The target is a bacterial protein of 94 residues, annotated as containing a 4-fold beta flower domain; the sequence used here may be just one domain of it. The binding site combines beta strands rich in tyrosine with loops carrying both acidic and basic side chains, so a binder meets aromatic rings and charges of either sign close together.

Target sequence: MVKIDGNNVYRGAEKIGFISGNYIYDQDGDKAGYFEDNYIYDREGNRQAYIQEDYLESYSGSSSKVSLDKINESVEGGVLSEIGRCAVYLLLGD

The binder is an antibody Fv, and it starts as: VH: EVQLVESGGGLVQPGGSLRLSCAASGFTIIDYDMHWVRQSPGKGLEWVARIRPFDGQTRYADSVKGRFTISADTSKNTAYLQMNSLRAEDTAIYYCSRANPNSPYNLPYWGQGTLVTVSS VL: DIQMTQSPILLSASVGDRVTITCRASQDVMSVLAWYQQRTNGSPRLLIYSANKLASGVPSRFSGSRSGTDFTLTISSLQPEDEADYYCQQGVSTPATFGAGTKVEIK

Predicted starting complex, target first:
């Protein structure tokens, strides 16, 4: 469970990162990745995942997918687009 | 072998229209982002448009929005650029390019280019 | 839009020289930076992607590096076939943008 409060992302009391525009930052203030359209990218510009219908689908060789309902249960709060919530889940939430 | 062949360039008057084609071989375009990039002496290399044939999403440079339309016909393995309301500043060599599968703006494959001249 | 500033605009060097071309991004583009070569009458050819990774079929004399928003393309020993224009390109945000180019001439 991660919680978004303003632009900050928490796990419990620990700030684990933040969002600025379409960029996701880690707790060290470094960009962890970004989103554009329905895709999420790492810091090298490689696609990590995308939204199709009701799922976030992995671009990795594992070909896994996660329902948007499960992501919405795992990411609480904040005013963020659907792709932005998925990006927080993928890039910060483990 | 990956190949991209542009065609459809030529001389056109301002306000005219032209359709460029990019015939692809050695890969299936549905799996890749396809791009048009133009080059002119005044502006150098300028990204123009992108299509993701998998889901049909398109993006355009502000300088061409509303005038140009990128499209793909997966049955012909061909991408297109419909150019309307052409202006002198659209004069350029137009390249078709295919992105890396993982990165939409990493462009390892380019065609030979087709010249578009917009002149009275 | 992200501006890419290349220098020098023109570089004249001898075969065997070490050549360095610099590209500065107007904002942080992470490692989403590519280098292209374009020979006279040719199409752009990808040399480097992800700032420092060599594209397939590109000779090992080419290399790329990053320091913050400053990126460098290096040719360790210039060859006659390296006479060309070189462009950097960021791909982190739409529109993707290119540097103005560096012309490398053989003396």
């Amino acid at each position: 469970m991660v919680k978004i409060d303003g632009n900050n992302v928490y796990r419990g009391a620990e700030k684990i990162g933040f969002i600025s525009g379409n960029y996701i930052y880690d707790q060290d203030g470094d960009k962890a990745g970004y989103f554009e359209d329905n895709y999420i990218y790492d810091r090298e510009g490689n696609r990590q995942a995308y939204i199709q219908e009701d799922y976030l689908e992995s671009y990795s060789g594992s070909s896994s997918k996660v329902s948007l309902d499960k992501i919405n249960e795992s990411v609480e709060g904040g005013v963020l687009s659907e792709i932005g919530r998925c990006a927080v889940y993928l890039l910060l939430g483990d | 072998e990956v190949q991209l062949v542009e065609s459809g360039g030529g001389l056109v008057q301002p306000g005219g229209s032209l359709r460029l084609s990019c015939a692809a071989s050695g890969f299936t375009i549905i799996d890749y982002d396809m791009h048009w990039v133009r080059q002119s002496p005044g502006k150098g290399l300028e990204w123009v448009a992108r299509i993701r044939p998998f889901d049909g999403q398109t993006r355009y440079a502000d300088s061409v929005k509303g005038r140009f339309t990128i499209s793909a016909d997966t049955s012909k393995n061909t991408a297109y650029l419909q150019m309307n309301s052409l202006r002198a500043e659209d004069t350029a060599i137009y390249y078709c390019s295919r992105a890396n599968p993982n990165s939409p703006y990493n462009l390892p494959y380019w065609g030979q280019g087709t010249l578009v001249t917009v002149s009275s | 839009d992200i501006q890419m500033t290349q220098s020098p605009i023109l570089l004249s060097a001898s075969v065997g020289d070490r050549v360095t071309i610099t590209c500065r991004a107007s904002q942080d583009v992470m490692s989403v930076l590519a280098w292209y070569q374009q020979r006279t009458n040719g199409s752009p050819r990808l040399l480097i992607y992800s700032a420092n990774k060599l594209a397939s079929g590109v000779p090992s004399r080419f290399s790329g590096s990053r320091s913050g928003t400053d990126f460098t393309l290096t040719i360790s020993s210039l060859q006659p076939e390296d006479e060309a224009d070189y462009y950097c390109q960021q791909g982190v945000s739409t529109p993707a943008t290119f540097g103005a180019g560096t012309k490398v001439e053989i003396k």

Binder residues carry the prefix H: for the heavy chain or L: for the light chain, and residues without a prefix belong to the target. Numbering runs sequentially along each chain, without an antibody numbering scheme. Every structure and effect on binding described here is a model's prediction, presumably a reasonable guess, and none has been measured. Each trial makes one mutation in the running best, initially the starting design, and that mutation is carried forward only if the variant scores above it.

## Trial 1: L:V92H

In CDR-L3, L:V92 packs against two target tyrosines, Y23 and Y34. With histidine in its place, the design scores about level with the running best, and valine stays. The histidine keeps both contacts and adds a hydrogen bond to Y23, but L:D28 loses touch with K31. The gain and the loss may cancel.

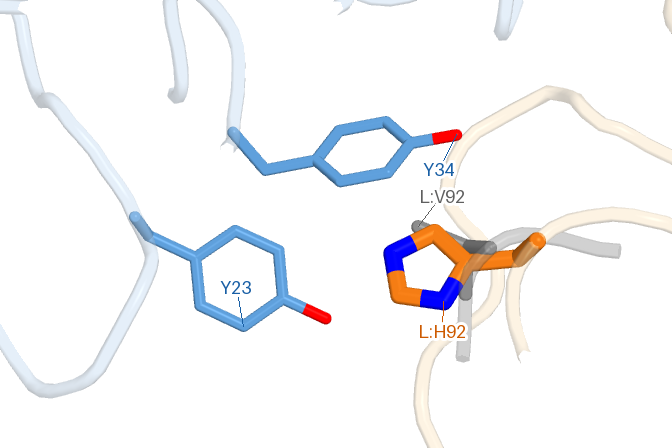
L:V92H beside Y23 and Y34, with the old side chain in gray, the new one in orange and target residues in blue. The close-ups each come from a single predicted structure, whose polar contacts are dashed; the text goes by what most predictions agree on, which may be fewer bonds.

## Trial 2: L:V92's heavy-chain counterpart aside, H:D33Q

H:D33, in CDR-H1, forms a salt bridge with R47. Replacing it with glutamine gives a variant that scores below the running best. No reliable pose emerges, so there are no new contacts to inspect. Glutamine can hydrogen-bond but has no charge, which suggests that R47 needs an acidic partner here.

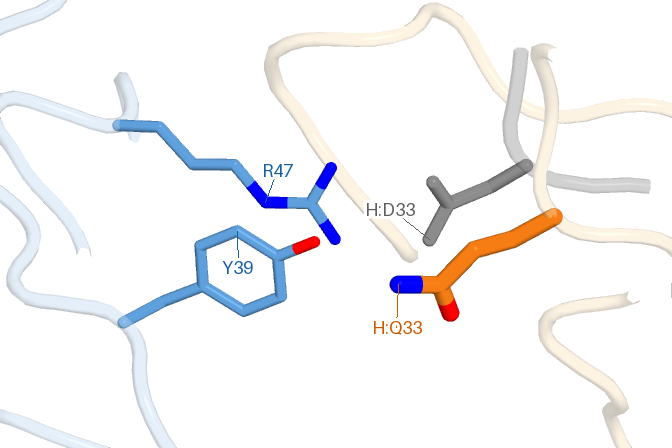
H:D33Q with target residues Y39 and R47.

## Trial 3: L:T94R

This mutation puts arginine in place of the CDR-L3 threonine that hydrogen-bonds to E36. The design scores below the running best, and its placement on the target is uncertain. Arginine beside a glutamate looks attractive on paper, but its long side chain may be unable to fit where threonine makes a short-range bond.

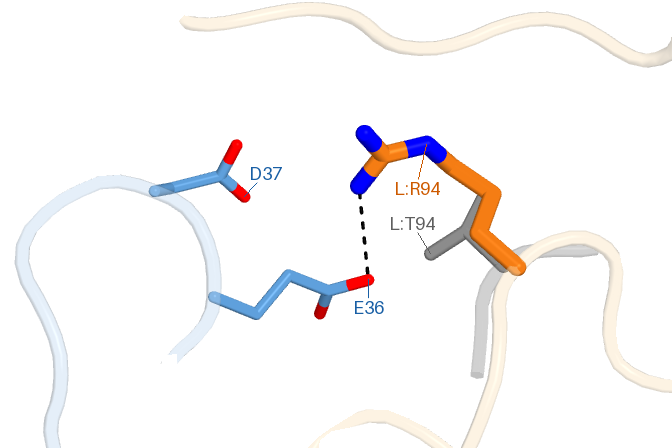
L:T94R shown with E36 and D37.

## Trial 4: L:V92M

Methionine now replaces L:V92, the residue resting on Y23 and Y34. It scores below the running best, with no trustworthy model of the complex. Hydrophobicity alone is apparently not enough: a long, flexible chain may sit less well against these rings than compact valine or a flat histidine.

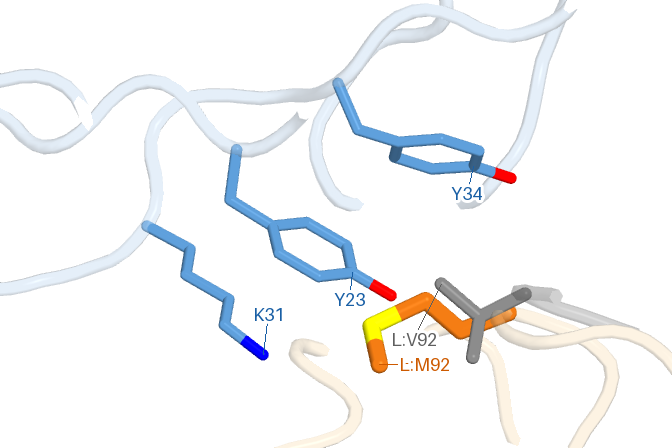
L:V92M among Y23, K31 and Y34.

## Trial 5: L:D28F

L:D28 in CDR-L1 lies against K31 and hydrogen-bonds to it through its own backbone. The phenylalanine variant scores below the running best, and the prediction does not settle on a pose. Phenylalanine could in principle make the same backbone bond, so the likelier problems are its bulk and the loss of negative charge near a lysine.

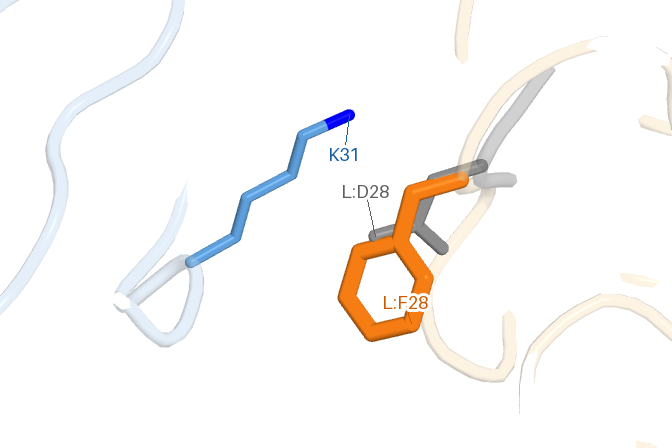
L:D28F next to K31.

## Trial 6: H:R52L

H:R52, in CDR-H2, packs against Y39 while holding its positive charge close to that of R47. With leucine here, the design scores far above the running best and takes its place.

The leucine only grazes Y39, R47 and Y59. Elsewhere, H:D55 gains a hydrogen bond to Y39 and H:S103 gains one to N46, while the bonds from the H:P101 backbone to Y59 and from L:T94 to E36 drop out. Since leucine contributes so little contact, the benefit probably comes from relieving repulsion with R47. A residue can touch the target and still be a liability.

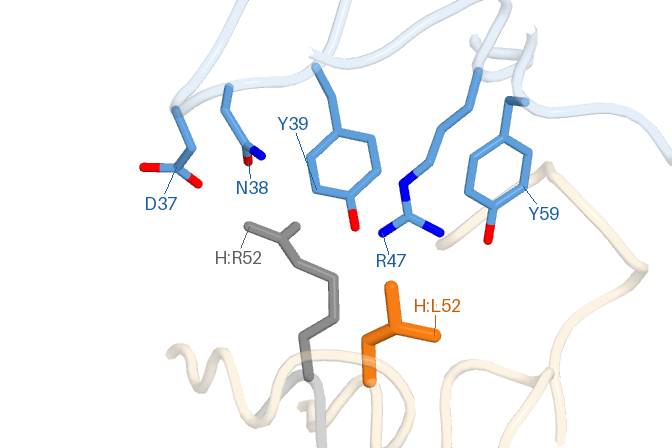
H:R52L with D37, N38, Y39, R47 and Y59.

## Trial 7: H:N102S

In CDR-H3, H:N102 makes a backbone-to-backbone hydrogen bond with R47 and leans on Y59. Serine scores much the same as the running best and is not kept. It preserves both interactions, so the asparagine's amide group seems dispensable.

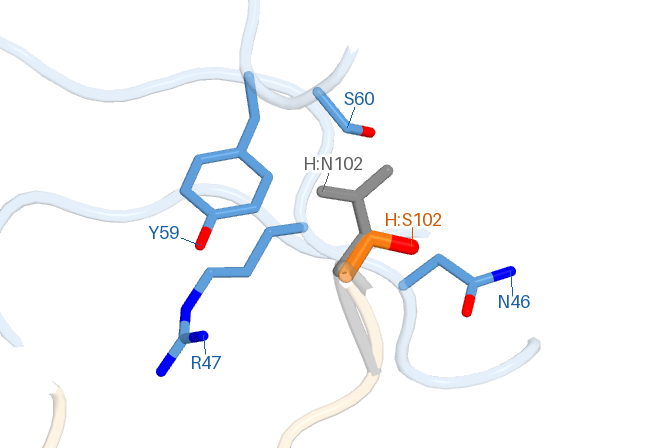
H:N102S alongside N46, R47, Y59 and S60.

## Trial 8: H:P104I

Further along CDR-H3, H:P104 sits against Y41 and R47. Changing it to isoleucine leaves the design scoring far below the running best, without a dependable pose. Proline both restricts the backbone and offers a compact ring for packing against tyrosine. Isoleucine keeps the nonpolar character but probably supplies neither of these features.

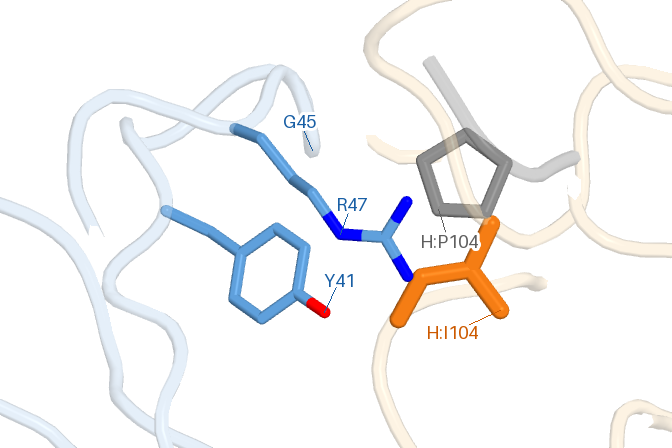
H:P104I near Y41, G45 and R47.

## Trial 9: L:S31D

L:S31 in CDR-L1 is joined to R43 by a hydrogen bond between their backbones. The aspartate variant scores above the running best, and L:S31D is carried forward with H:R52L.

Aspartate keeps the backbone bond, packs against R43 and E44, and adds a salt bridge to R43. Nearby, L:D28 shifts from K31 to Y23 and Y25, hydrogen-bonding to both, while H:Q57 no longer rests on D37. The likely gain is a complementary charge at a position that the backbone already holds in place, though the shift of L:D28 may contribute.

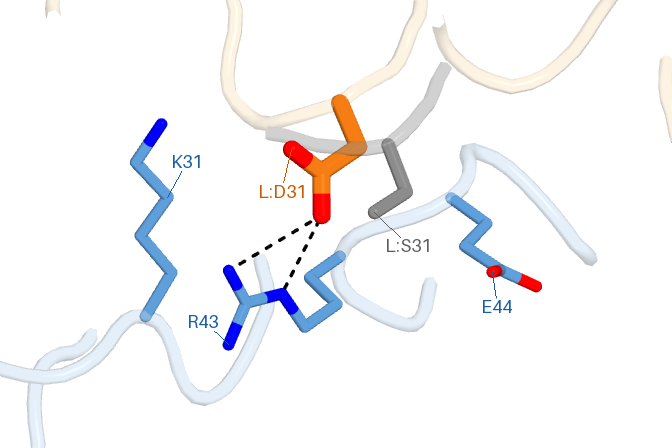
L:S31D with K31, R43 and E44.

## Trial 10: L:T94M

In the current running best, L:T94 again hydrogen-bonds to E36, using both its backbone and its side chain. Methionine here scores far below the running best. Only the backbone bond survives, and L:D31 loses its packing against R43. Together with the arginine result, this suggests that E36 is best met by a small side chain with a hydroxyl group.

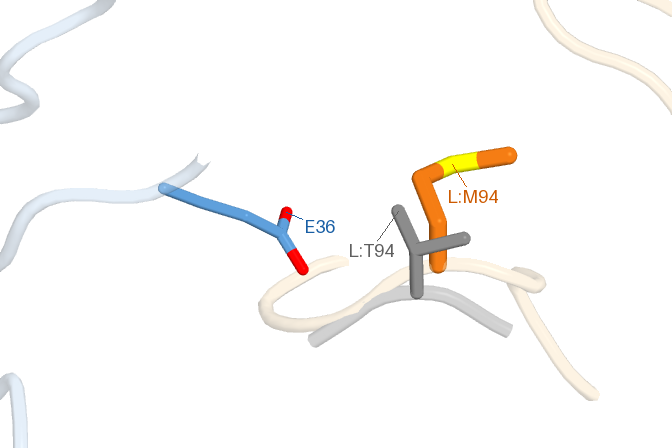
L:T94M beside E36.

## Trial 11: L:V92D

This time L:V92, still packed on Y23 and Y34, becomes aspartate. The result scores far below the running best.

Aspartate touches and hydrogen-bonds to Y23 but abandons Y34. L:D28 leaves Y23 and Y25 for K31, L:D31 comes close to the like charge of E44, and H:Q57 picks up a hydrogen bond to D37. Histidine also bonded to Y23, yet it kept Y34 covered and added no negative charge. The position seems to need a close fit to both rings, and burying a carboxylate there is probably costly.

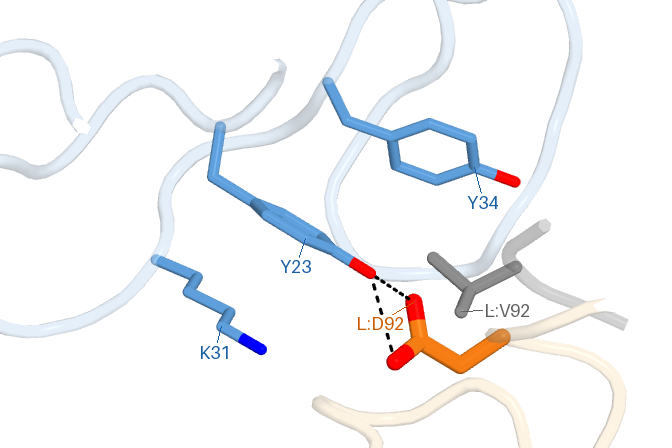
L:V92D with Y23, K31 and Y34.

## Trial 12: H:Q57R

H:Q57 in CDR-H2 now hydrogen-bonds to N38. Swapping it for arginine produces a design that scores below the running best. The arginine merely brushes D37, N38 and Y39, giving up the hydrogen bond without gaining a salt bridge. D37 already has partners in H:R50 and H:R59, so another positive charge may have little to offer.

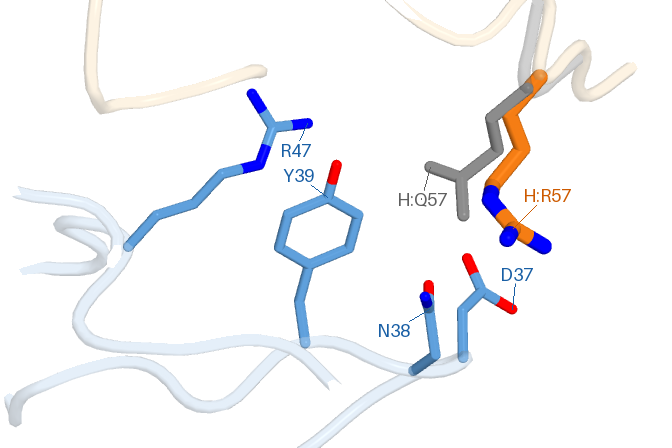
H:Q57R shown with D37, N38, Y39 and R47.

## Trial 13: L:A51Y

L:A51, in CDR-L2, has no consistent contact with the target. With tyrosine, the design scores above the running best, so L:A51Y joins the mutations carried forward.

The tyrosine makes no lasting contact either. Elsewhere, H:F54 comes to rest on Y59, and L:M30 gains packing against Y25 while losing a backbone hydrogen bond to K31. The larger side chain might support the neighbouring CDR-L1 loop, but the contacts do not establish a cause.

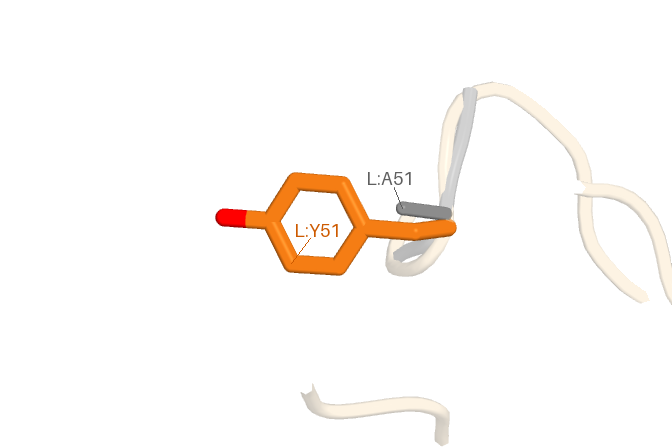
L:A51Y, with no target residue near enough to draw.

## Trial 14: H:N102G

Glycine replaces H:N102, which still bonds to the R47 backbone and packs against Y59. This variant scores far below the running best and cannot be placed on the target with confidence. Serine was tolerated here, so even a small side chain seems sufficient. Removing it entirely probably costs the Y59 contact and makes the loop too flexible to hold its backbone bond.

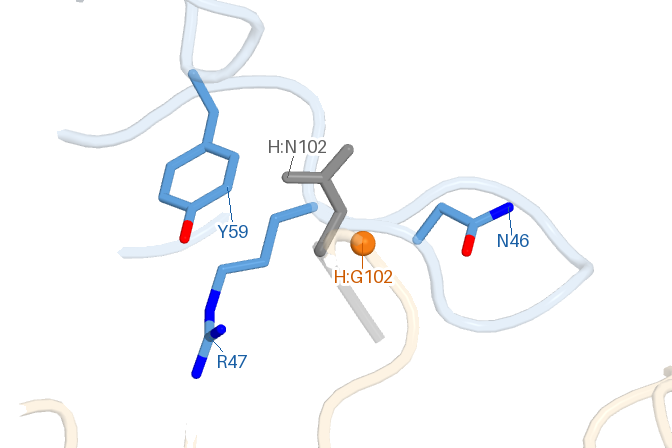
H:N102G laid onto the earlier design's pose, with N46, R47 and Y59.

## Trial 15: L:S50N

L:S50 in CDR-L2 lies against E44. Asparagine scores neither clearly above nor below the running best, so serine remains. The E44 contact persists; H:N102 gains packing on N46 and H:S103 a hydrogen bond to the G45 backbone, while L:V32 loses Y34 and G45. These look like offsetting changes around a position that accepts either small polar residue.

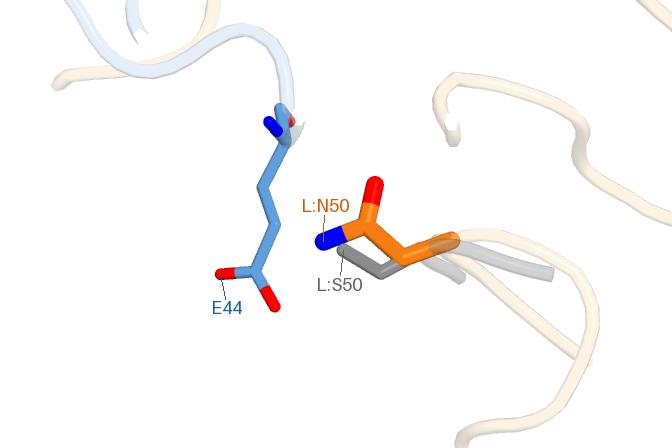
L:S50N next to E44.

## Trial 16: H:P101Q

H:P101, in CDR-H3, has no regular contact with the target at this stage. The glutamine variant scores on a par with the running best and is set aside. Glutamine only skims Y59, and H:F54 loses its packing on that ring. Unlike H:P104, this proline appears to be replaceable.

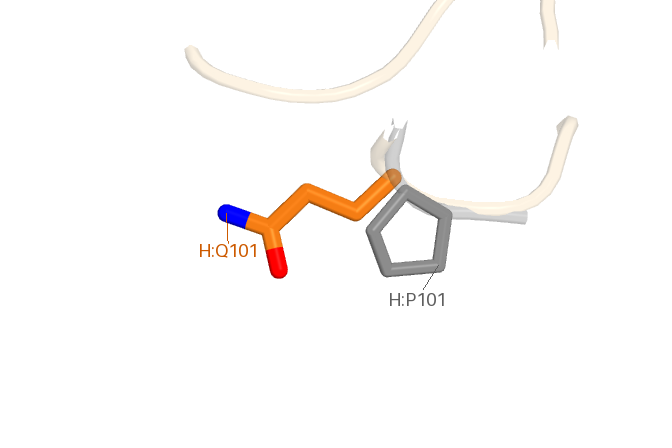
H:P101Q, with no target residue within drawing range.

## Trial 17: H:P108A

H:P108 lies at the far end of CDR-H3 and also lacks a persistent target contact. Alanine there scores below the running best. It stays clear of the target too, but H:F54 loses Y59 and L:M30 loses Y25, while H:S103 gains a hydrogen bond to N46. The effect is presumably indirect, perhaps through the shape of the loop's base or the way the two chains sit together.

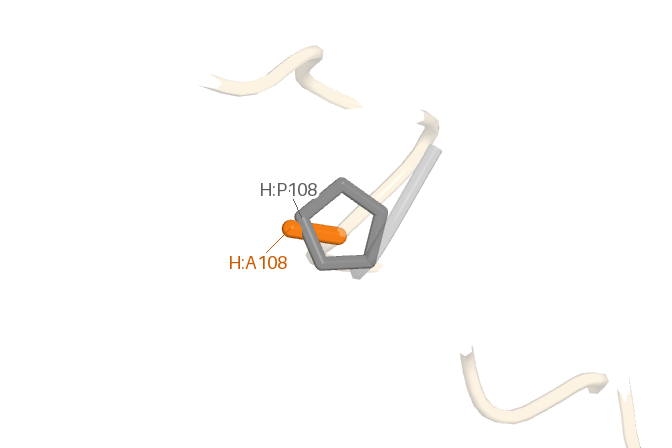
H:P108A, with no target residue close enough to show.

## Trial 18: H:S103Q

H:S103 in CDR-H3 makes only glancing contact with E44, G45 and N46. Lengthening it to glutamine gives a design that scores about even with the running best, and serine is retained. Glutamine hydrogen-bonds to the E44 backbone and packs against N46. These additions may only just repay the cost of ordering and desolvating a longer polar side chain.

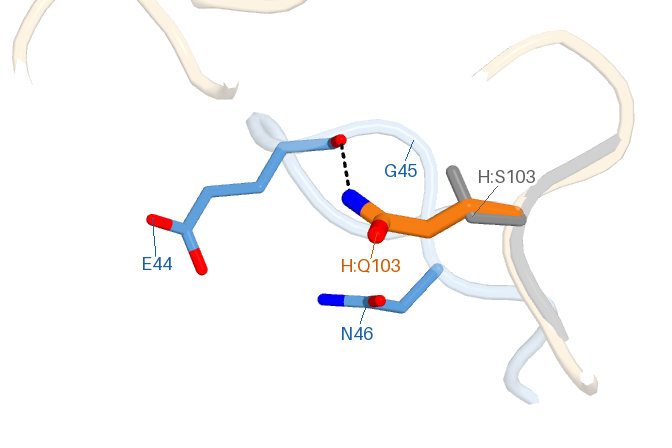
H:S103Q with E44, G45 and N46.

## What the target wants from a binder

The best design overall carries H:R52L, L:S31D and L:A51Y. It scores far above the starting design, and its interface is predicted with confidence.

Final sequence: VH: EVQLVESGGGLVQPGGSLRLSCAASGFTIIDYDMHWVRQSPGKGLEWVARILPFDGQTRYADSVKGRFTISADTSKNTAYLQMNSLRAEDTAIYYCSRANPNSPYNLPYWGQGTLVTVSS VL: DIQMTQSPILLSASVGDRVTITCRASQDVMDVLAWYQQRTNGSPRLLIYSYNKLASGVPSRFSGSRSGTDFTLTISSLQPEDEADYYCQQGVSTPATFGAGTKVEIK

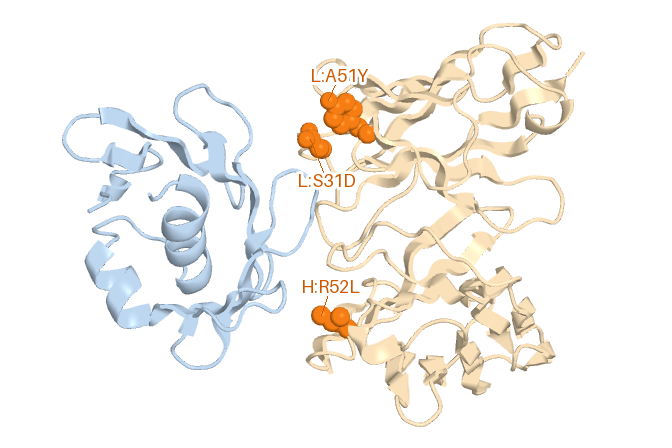
The whole final complex, with the target in pale blue, the binder in pale orange and the side chains that differ from the start as orange spheres.

The predictions favor careful matching of charges. R47 is best served by an acid at H:33 and an uncharged residue such as leucine at H:52. R43 favors aspartate at L:31, even with E44 nearby, and L:D28 ends up pairing with K31 while also bonding to Y23 and Y25. H:R50 and H:R59 pair with D37, and L:K53 with E44, although no trial tests these three.

Against the tyrosines, the predictions favor nonpolar side chains that fit closely: proline at H:104 for Y41, and valine at L:92 for Y23 and Y34, where histidine is also tolerated. L:M30 spreads across Y23, Y25 and Y34, and H:F54 covers Y50 and Y59, though neither is varied. Neutral polar residues suit the remaining key positions, with threonine at L:94 for E36, glutamine at H:57 for N38, and asparagine or serine at H:102, whose backbone bonds to R47. Away from the contact surface, tyrosine at L:51 and proline at H:108 are preferred, whereas L:50, H:101 and H:103 each tolerate a substitution.

The changes that the predictions disfavor are extra positive charge beside R47, an acid or methionine at L:92, glycine at H:102, and bulky replacements for L:D28, L:T94 or H:P104. Arginine placed near E36 or D37 does not pay off simply because the charges are opposite; its length and position apparently have to fit as well.